User: How does a nanobody grip a helical surface where greasy side chains lie among acids and amides? The target is the cellobiose-specific IIA component of a PTS system from Carnobacteriaceae.

Target: MEDLETIIFDIIIHSGNARALAYDALEKARSGEYKEIDRLMNECKEEMTLAHNTQTKLVQDEVRGEDVKISLLLIHAQDQLMTSMTEQTLIQQMIEMQKEINTLRE

Starting nanobody: QVQLVESGGGLVQPGGRLRLSCAASGFSLSDAFTQWYRQSPGTERELVAAILGGLDLTDYGDSVKGRFTISRDNAKTTVYLEMNSLKPEDTATYYCSANGDNKLYWGRGTQVTVSS

Backbone model:
């Protein structure tokens, strides 16, 4: 069983990677590099899945009766996971809007 | 322009040590997540070590914990991987990756070969 510090670290790494990939995809949409968008967003989904699965393991441990210690680092990990998930969702919609804008200006 | 350049790889005997460097240009590593990955032919890329910006927290893959140390020199915008007690199974291409400025960057990799 992974210790809590490793679990927290994995959430932070993978949610951060996902967020960065999503923003990179949005920049590719502005420049019209649409093939790169699909690759970046697929990588973003893979990273987000890793972060979410790791957080889910913590919840499962708590439900099973294990004592999960709350810390500022755990709160930071949760903050970053939730904000990254929100940004991914919003960025996906922004990408679709950018594609329409690009088409209208051709 | 952001660029990551790895250096310090080479051929070393079992039990030896190496220090890898990842030099960043075009952005600061002080707030970035910097990660070392490795990959041997025919295998998937493996996270070896990471250092989180802002808090300088570090973590390591199980196979290298206690032998490898990741550190950062903010004045030189460089992240290091100190590799001690090297084993043949550490043979791989080592890649530096940094998550900053809303992009995930990769270096080209540096080869580490541990062999008699």
């Amino acid at each position: 069983m992974e210790d809590l510090e490793t679990i927290i670290f994995d959430i932070i790494i993978h949610s951060g990677n996902a967020r960065a990939l999503a923003y990179d995809a949005l920049e590719k949409a502005r420049s019209g590099e649409y093939k790169e968008i699909d690759r970046l967003m697929n990588e973003c989904k893979e990273e987000m899945t890793l972060a979410h699965n790791t957080q889910t393991k913590l919840v499962q441990d708590e439900v099973r009766g294990e004592d999960v210690k709350i810390s500022l680092l755990l709160i930071h990990a949760q903050d970053q996971l939730m904000t990254s998930m929100t940004e991914q969702t919003l960025i996906q919609q922004m990408i679709e809007m950018q594609k329409e804008i690009n088409t209208l200006r051709e | 322009q952001v660029q990551l350049v790895e250096s310090g790889g080479g051929l070393v005997q079992p039990g030896g040590r190496l220090r890898l460097s990842c030099a960043a240009s075009g952005f600061s590593l002080s707030d970035a997540f910097t990660q070392w990955y490795r990959q041997s032919p025919g295998t998937e890329r493996e996270l070896v070590a990471a250092i989180l910006g802002g808090l300088d927290l570090t973590d390591y893959g199980d196979s290298v914990k206690g032998r490898f140390t990741i550190s950062r020199d903010n004045a030189k915008t460089t992240v290091y991987l100190e590799m001690n007690s090297l084993k043949p199974e550490d043979t791989a291409t080592y890649y530096c990756s940094a998550n900053g400025d809303n992009k995930l960057y990769w270096g080209r990799g540096t080869q580490v070969t541990v062999s008699s």

Reply: It has to cover the nonpolar groups while leaving the polar ones with partners or water. At the start, binder CDR1 and CDR2 lie against target F9, I12 and I13, while CDR3 reaches target N17, L21, Y23 and D24. Numbering is sequential along each chain, not by an antibody scheme. All structures and binding effects here are computed, not measured.

User: If G54E/D59Y were built, would it beat the starting design?

Reply: Most likely, by prediction, and it becomes the reference. In CDR2, D59 touches target F9 but sits near the like charge of target D10. Y59 removes that charge and packs on target T6 and F9. Position 54 makes no steady contact either way, so the tyrosine is the likelier cause, though it is not isolated.

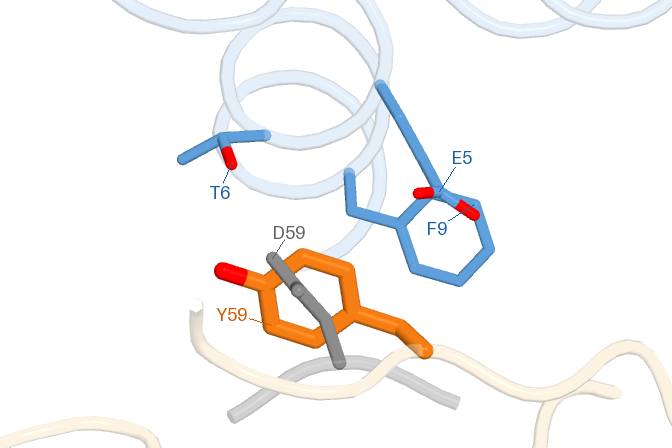
Binder D59Y beside target E5, T6 and F9, with the old side chain gray, the new one orange and target residues blue. Only one of the repeated predictions is pictured each time, with dashes for its possible hydrogen bonds; the description keeps to bonds found in a majority of the models.

User: Up, down or flat: what does F33D do to binding?

Reply: Up, as predicted, so it is carried forward. This CDR1 position gives up most of its packing on target I12, and binder Q35 loses its hydrogen bond to target N17. However, binder L52 now packs on I12, and binder Y59 gains contact with target E5 and a hydrogen bond to target T6. Removing the ring may let CDR2 settle better.

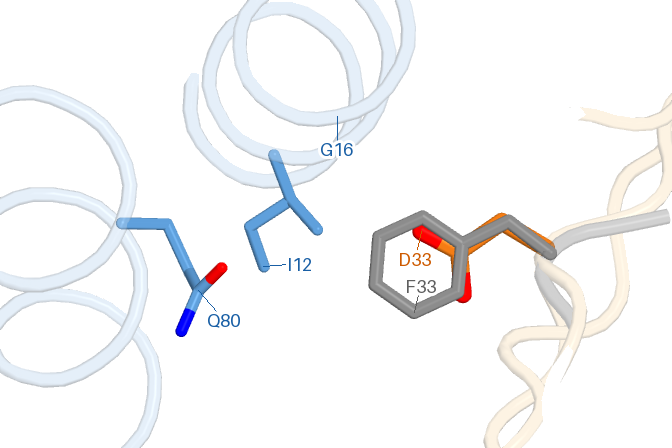
Binder F33D with target I12, G16 and Q80.

User: Before I order Q35W, does it hurt binding?

Reply: Yes, predicted binding suffers, so Q35 stays. The glutamine in CDR1 packs on target I13, and tryptophan touches both I13 and N17. The added contact does not explain the loss; the rigid ring may be too bulky here.

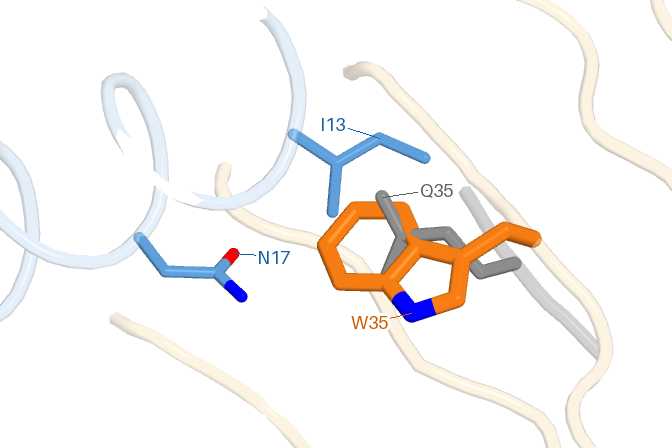
Binder Q35W with target I13 and N17.

User: Would N102Q/L104M outperform the reference?

Reply: Probably not; it is predicted to fall short. Both CDR3 positions keep their target partners, Y23 for 102 and N17 and L21 for 104, and Q102 adds a backbone hydrogen bond with target D24. But binder Y59 loses its E5 contact and T6 hydrogen bond, suggesting a cost across the interface.

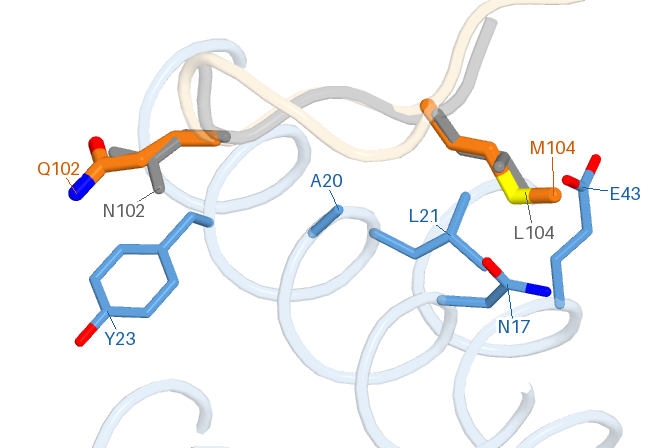
Binder N102Q/L104M with target N17, A20, L21, Y23 and E43.

User: Which way does L57I/Y59D move binding?

Reply: The prediction is about flat, and the reference stands. In CDR2, I57 packs on target F9 and L73, which leucine only grazes. D59 keeps the T6 hydrogen bond and F9 contact but brings a negative charge near target E5, while binder K65 switches its salt bridge from E5 to target D3. Gains and losses may cancel.

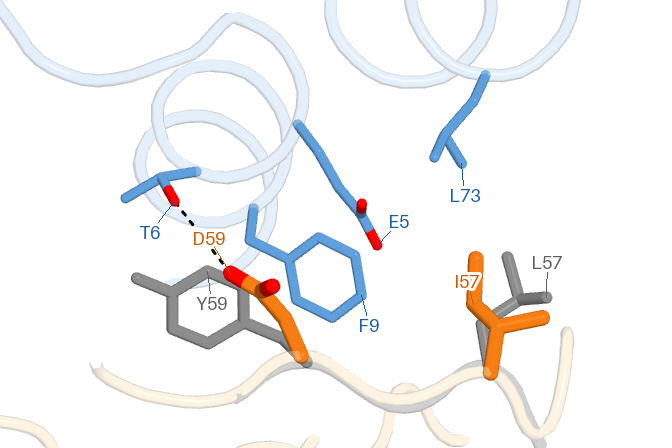
Binder L57I/Y59D with target E5, T6, F9 and L73.

User: Is L57I/K103E harmful to binding?

Reply: Yes, in the prediction, so it is dropped. I57 again packs on target F9 and L73. In CDR3, K103 forms a salt bridge with target D24, despite lying near target K28; glutamate turns that attraction into a like-charge pairing. Charge reversal is the likelier culprit.

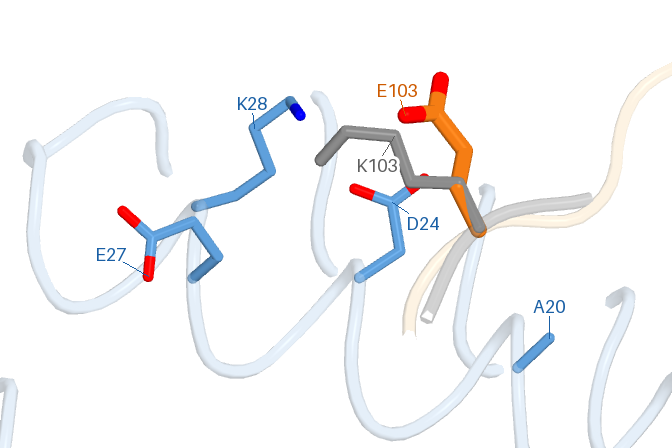
Binder K103E with target A20, D24, E27 and K28.

User: Suppose L52Y/L57Q were made. Would it bind better?

Reply: Probably not; it is modelled as weaker and set aside. In CDR2, Y52 keeps leucine's contacts with target F9 and I12 and adds L73. Q57 loses the light touch on F9 and only brushes L73. Both bring polar groups to a greasy patch, which may be the cost.

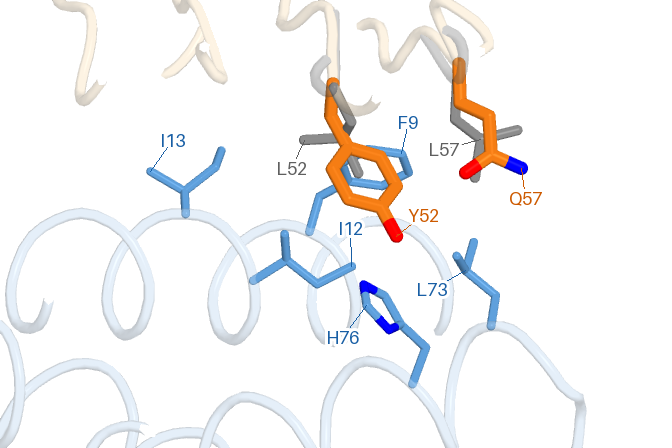
Binder L52Y/L57Q with target F9, I12, I13, L73 and H76.

User: Up, down or flat for Q35Y?

Reply: Down, by prediction, so glutamine remains. Tyrosine keeps the packing on target I13 and adds a hydrogen bond to target N17. With two aromatics now losing despite extra contacts, I infer that this position prefers a slimmer, flexible side chain.

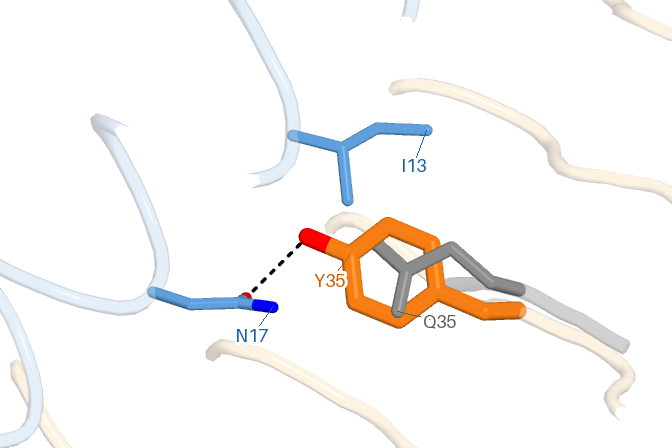
Binder Q35Y with target I13 and N17.

User: Would ordering Y59I/L104Y cost me binding?

Reply: Yes, the predicted loss is large, and neither is kept. I59 still touches target E5 and F9 but cannot hydrogen-bond to T6 through its side chain, and binder L47 loses contact with target I13. Y104 meets target N17 and L21, as leucine does. The missing bond is a suspect, but the added bulk could matter too.

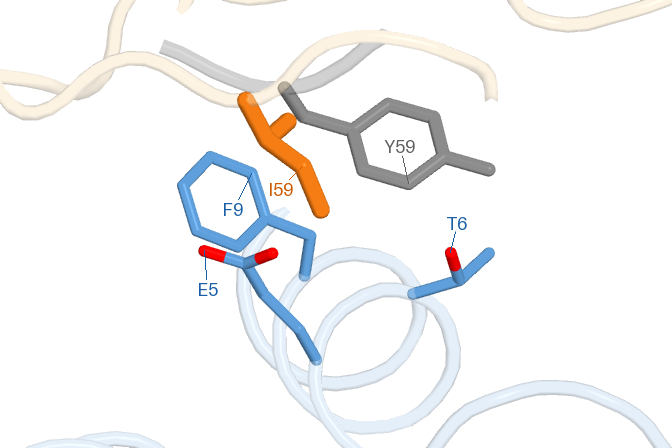
Binder Y59I with target E5, T6 and F9.

User: Would Y59I/N99I beat the reference?

Reply: No, it is predicted to fall far short. I59 retains only target F9. In CDR3, N99 touches target G16 and hydrogen-bonds to N17; isoleucine trades that bond for packing on target A20. Binder K103 also loses its D24 salt bridge. Both variants with I59 fare badly, which suggests, without isolating it, that the T6 bond matters.

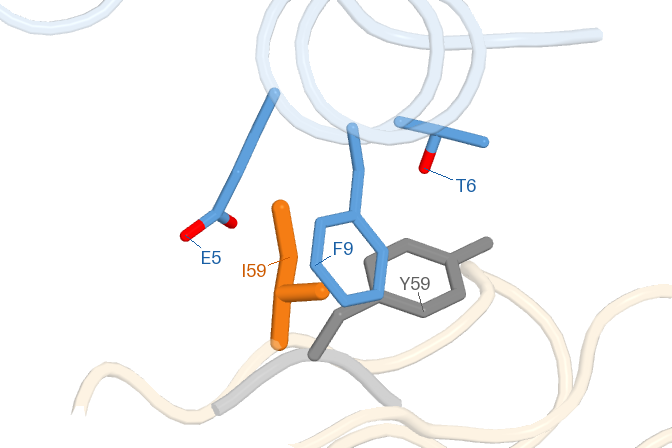
Binder Y59I with target E5, T6 and F9.

User: Does A50F send binding up, down or nowhere?

Reply: Down, in the model, so A50 stays. This CDR2 alanine just brushes target I13, whereas phenylalanine packs on F9, I12 and I13. Meanwhile binder L52 loses both F9 and I12, so the ring appears to displace a useful neighbour.

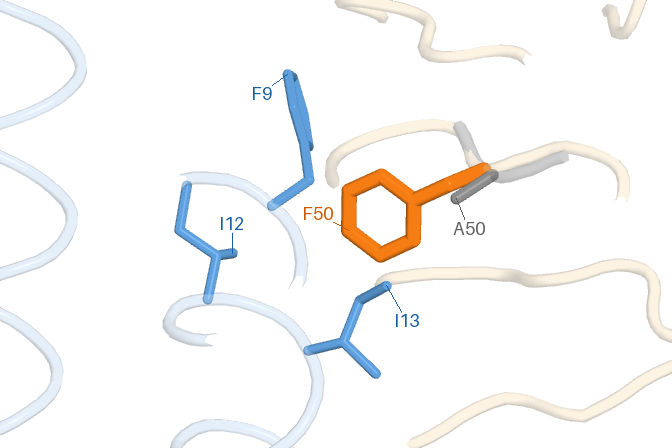
Binder A50F with target F9, I12 and I13.

User: Before Y59N goes on the order sheet, does it hurt?

Reply: No, it is predicted to help, and it becomes the reference. Asparagine keeps the hydrogen bond to target T6 and the packing on F9 while giving up E5. Binder A50 gains F9, although binder L47 loses I13 and K65 loses its E5 salt bridge. A compact, neutral hydrogen-bonding group seems sufficient beside these acids.

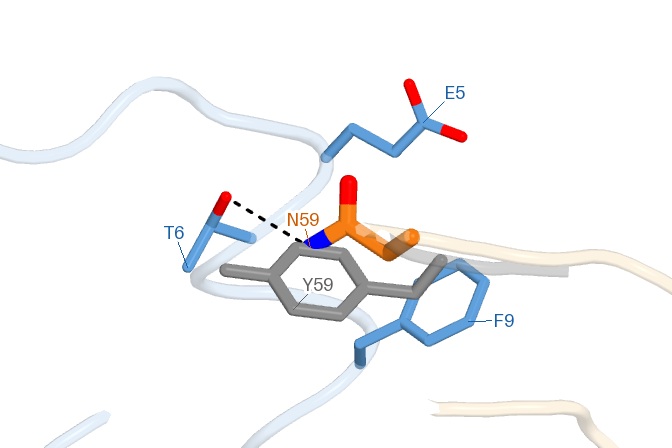
Binder Y59N with target E5, T6 and F9.

User: If built, would N59G/N99Y bind better?

Reply: No, it is predicted to be far worse and is discarded. The model cannot place it on the target reliably, so its contacts are unknown. Glycine removes the side chain that meets target T6 and F9, and tyrosine may crowd target G16 and N17, where N99 sits.

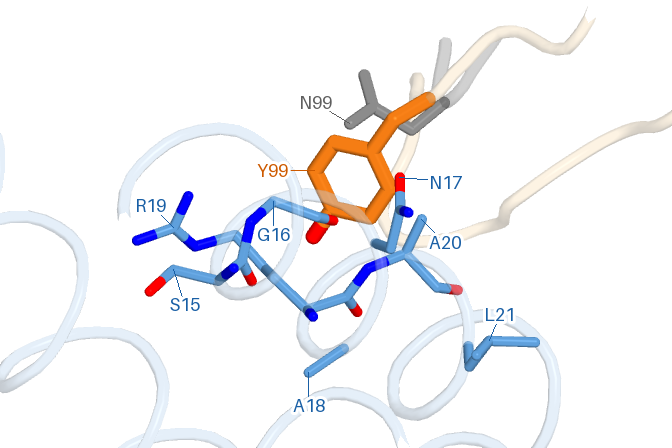
Binder N99Y, with the variant laid onto the earlier design's pose, beside target residues S15 through L21.

User: Up, down or flat with A50N/N59D?

Reply: Down, by prediction, leaving the reference unchanged. N50 adds target I13 to alanine's F9 contact but puts an amide against nonpolar groups. D59 keeps T6 and F9 while facing the like charge of target E5, and binder K103 loses its D24 salt bridge. D59 also appears in a roughly neutral variant, so I would not blame it alone.

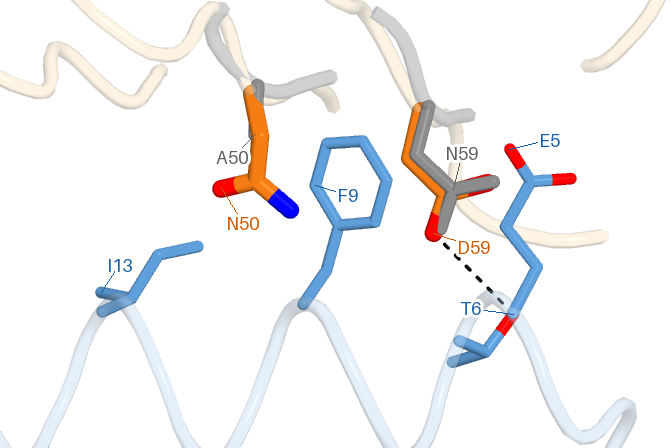
Binder A50N/N59D with target E5, T6, F9 and I13.

User: Does N99P damage binding?

Reply: No, it is predicted to be essentially neutral, and the reference keeps N99. Proline touches target G16 but loses the hydrogen bond to N17, which binder Q35 now supplies. Binder D33 and A50 gain target I13, while A50 loses F9 and K103 its D24 salt bridge. N17 apparently can change partners.

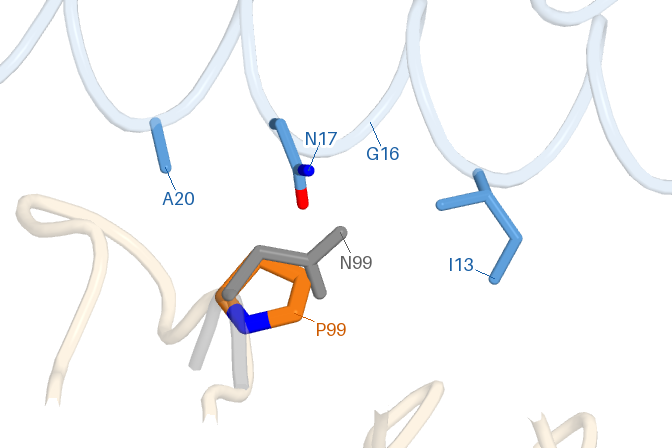
Binder N99P with target I13, G16, N17 and A20.

User: Would N99P/G100V outdo the reference?

Reply: Most likely; predicted binding improves, and both are carried forward. P99 only skims target G16, N17 and A20, and position 100 has no steady contact before or after. Binder Q35 and framework Y37 now hydrogen-bond to N17, and D33 packs on target I13, although K103's salt bridge goes. Since proline alone is neutral, valine makes the difference in this pairing, perhaps by restricting the shape of CDR3.

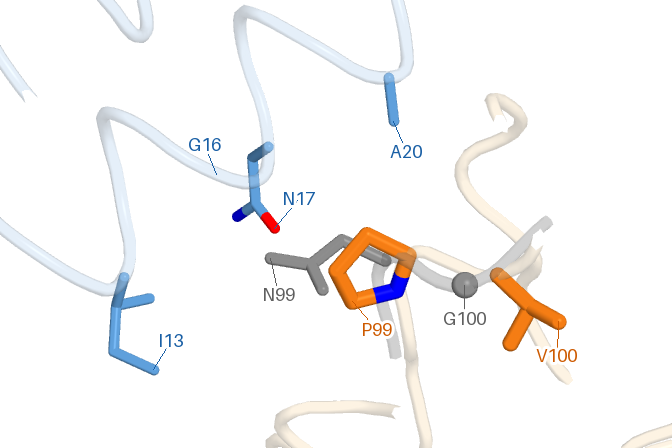
Binder N99P/G100V with target I13, G16, N17 and A20.

User: Which direction does L52F/L55F take binding?

Reply: Sharply down in the prediction, so both leucines stay. F52 adds target I13 to F9 and I12. F55 packs on target H76 but gives up a light touch on L73, and binder L57 loses L73 too. Two rings may overfill this part of CDR2.

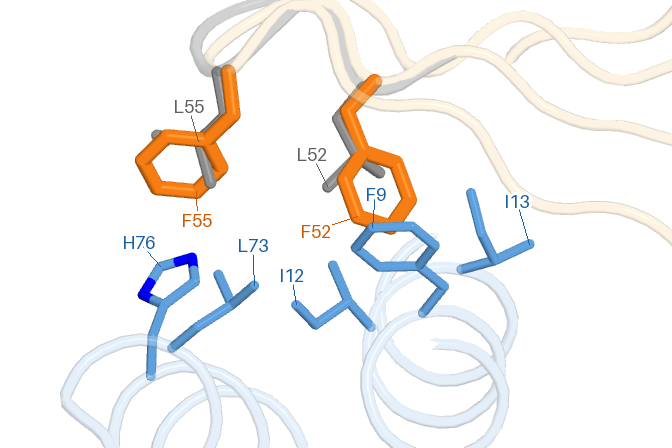
Binder L52F/L55F with target F9, I12, I13, L73 and H76.

User: Would T58S hurt binding if I ordered it?

Reply: No, it is expected to be about neutral, and T58 stays. Either residue at this CDR2 position only grazes target F9, so the methyl group seems to contribute little.

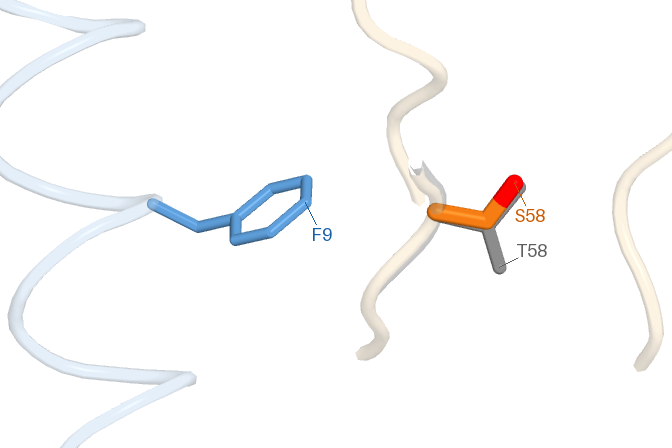
Binder T58S with target F9.

User: Which design comes out best, and what does this target want?

Reply: The best carries F33D/G54E/D59N/N99P/G100V. Its predicted binding is far better than the start's, with a confidently modelled interface.

Final nanobody: QVQLVESGGGLVQPGGRLRLSCAASGFSLSDADTQWYRQSPGTERELVAAILGELDLTNYGDSVKGRFTISRDNAKTTVYLEMNSLKPEDTATYYCSAPVDNKLYWGRGTQVTVSS

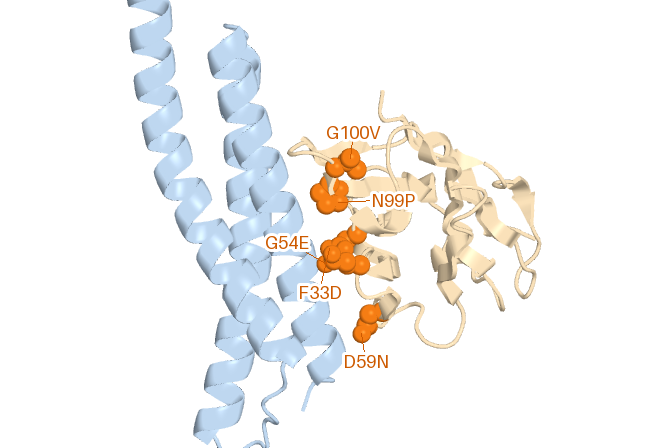
The whole final complex, target pale blue and binder pale orange, with side chains that differ from the start as orange spheres.

The predictions favor modest nonpolar side chains over target F9, I12, I13 and L73, supplied by binder A50, L52 and L57, with aspartate preferred to phenylalanine at binder 33. Binder 59 does best as a small, neutral hydrogen-bond partner for target T6, while binder K65 pairs with target D3.

Target N17 is served by binder Q35 and Y37, with P99 and V100 possibly shaping the nearby loop. Binder N102, K103 and L104 cover target Y23, D24 and L21.

The predictions argue against aromatics at binder 35 and 50. Less certainly, since these come from paired replacements, they disfavor rings at 52 and 55, isoleucine or glycine at 59, and an acid at 103 facing target D24. Throughout, extra contact alone is a poor guide to predicted binding.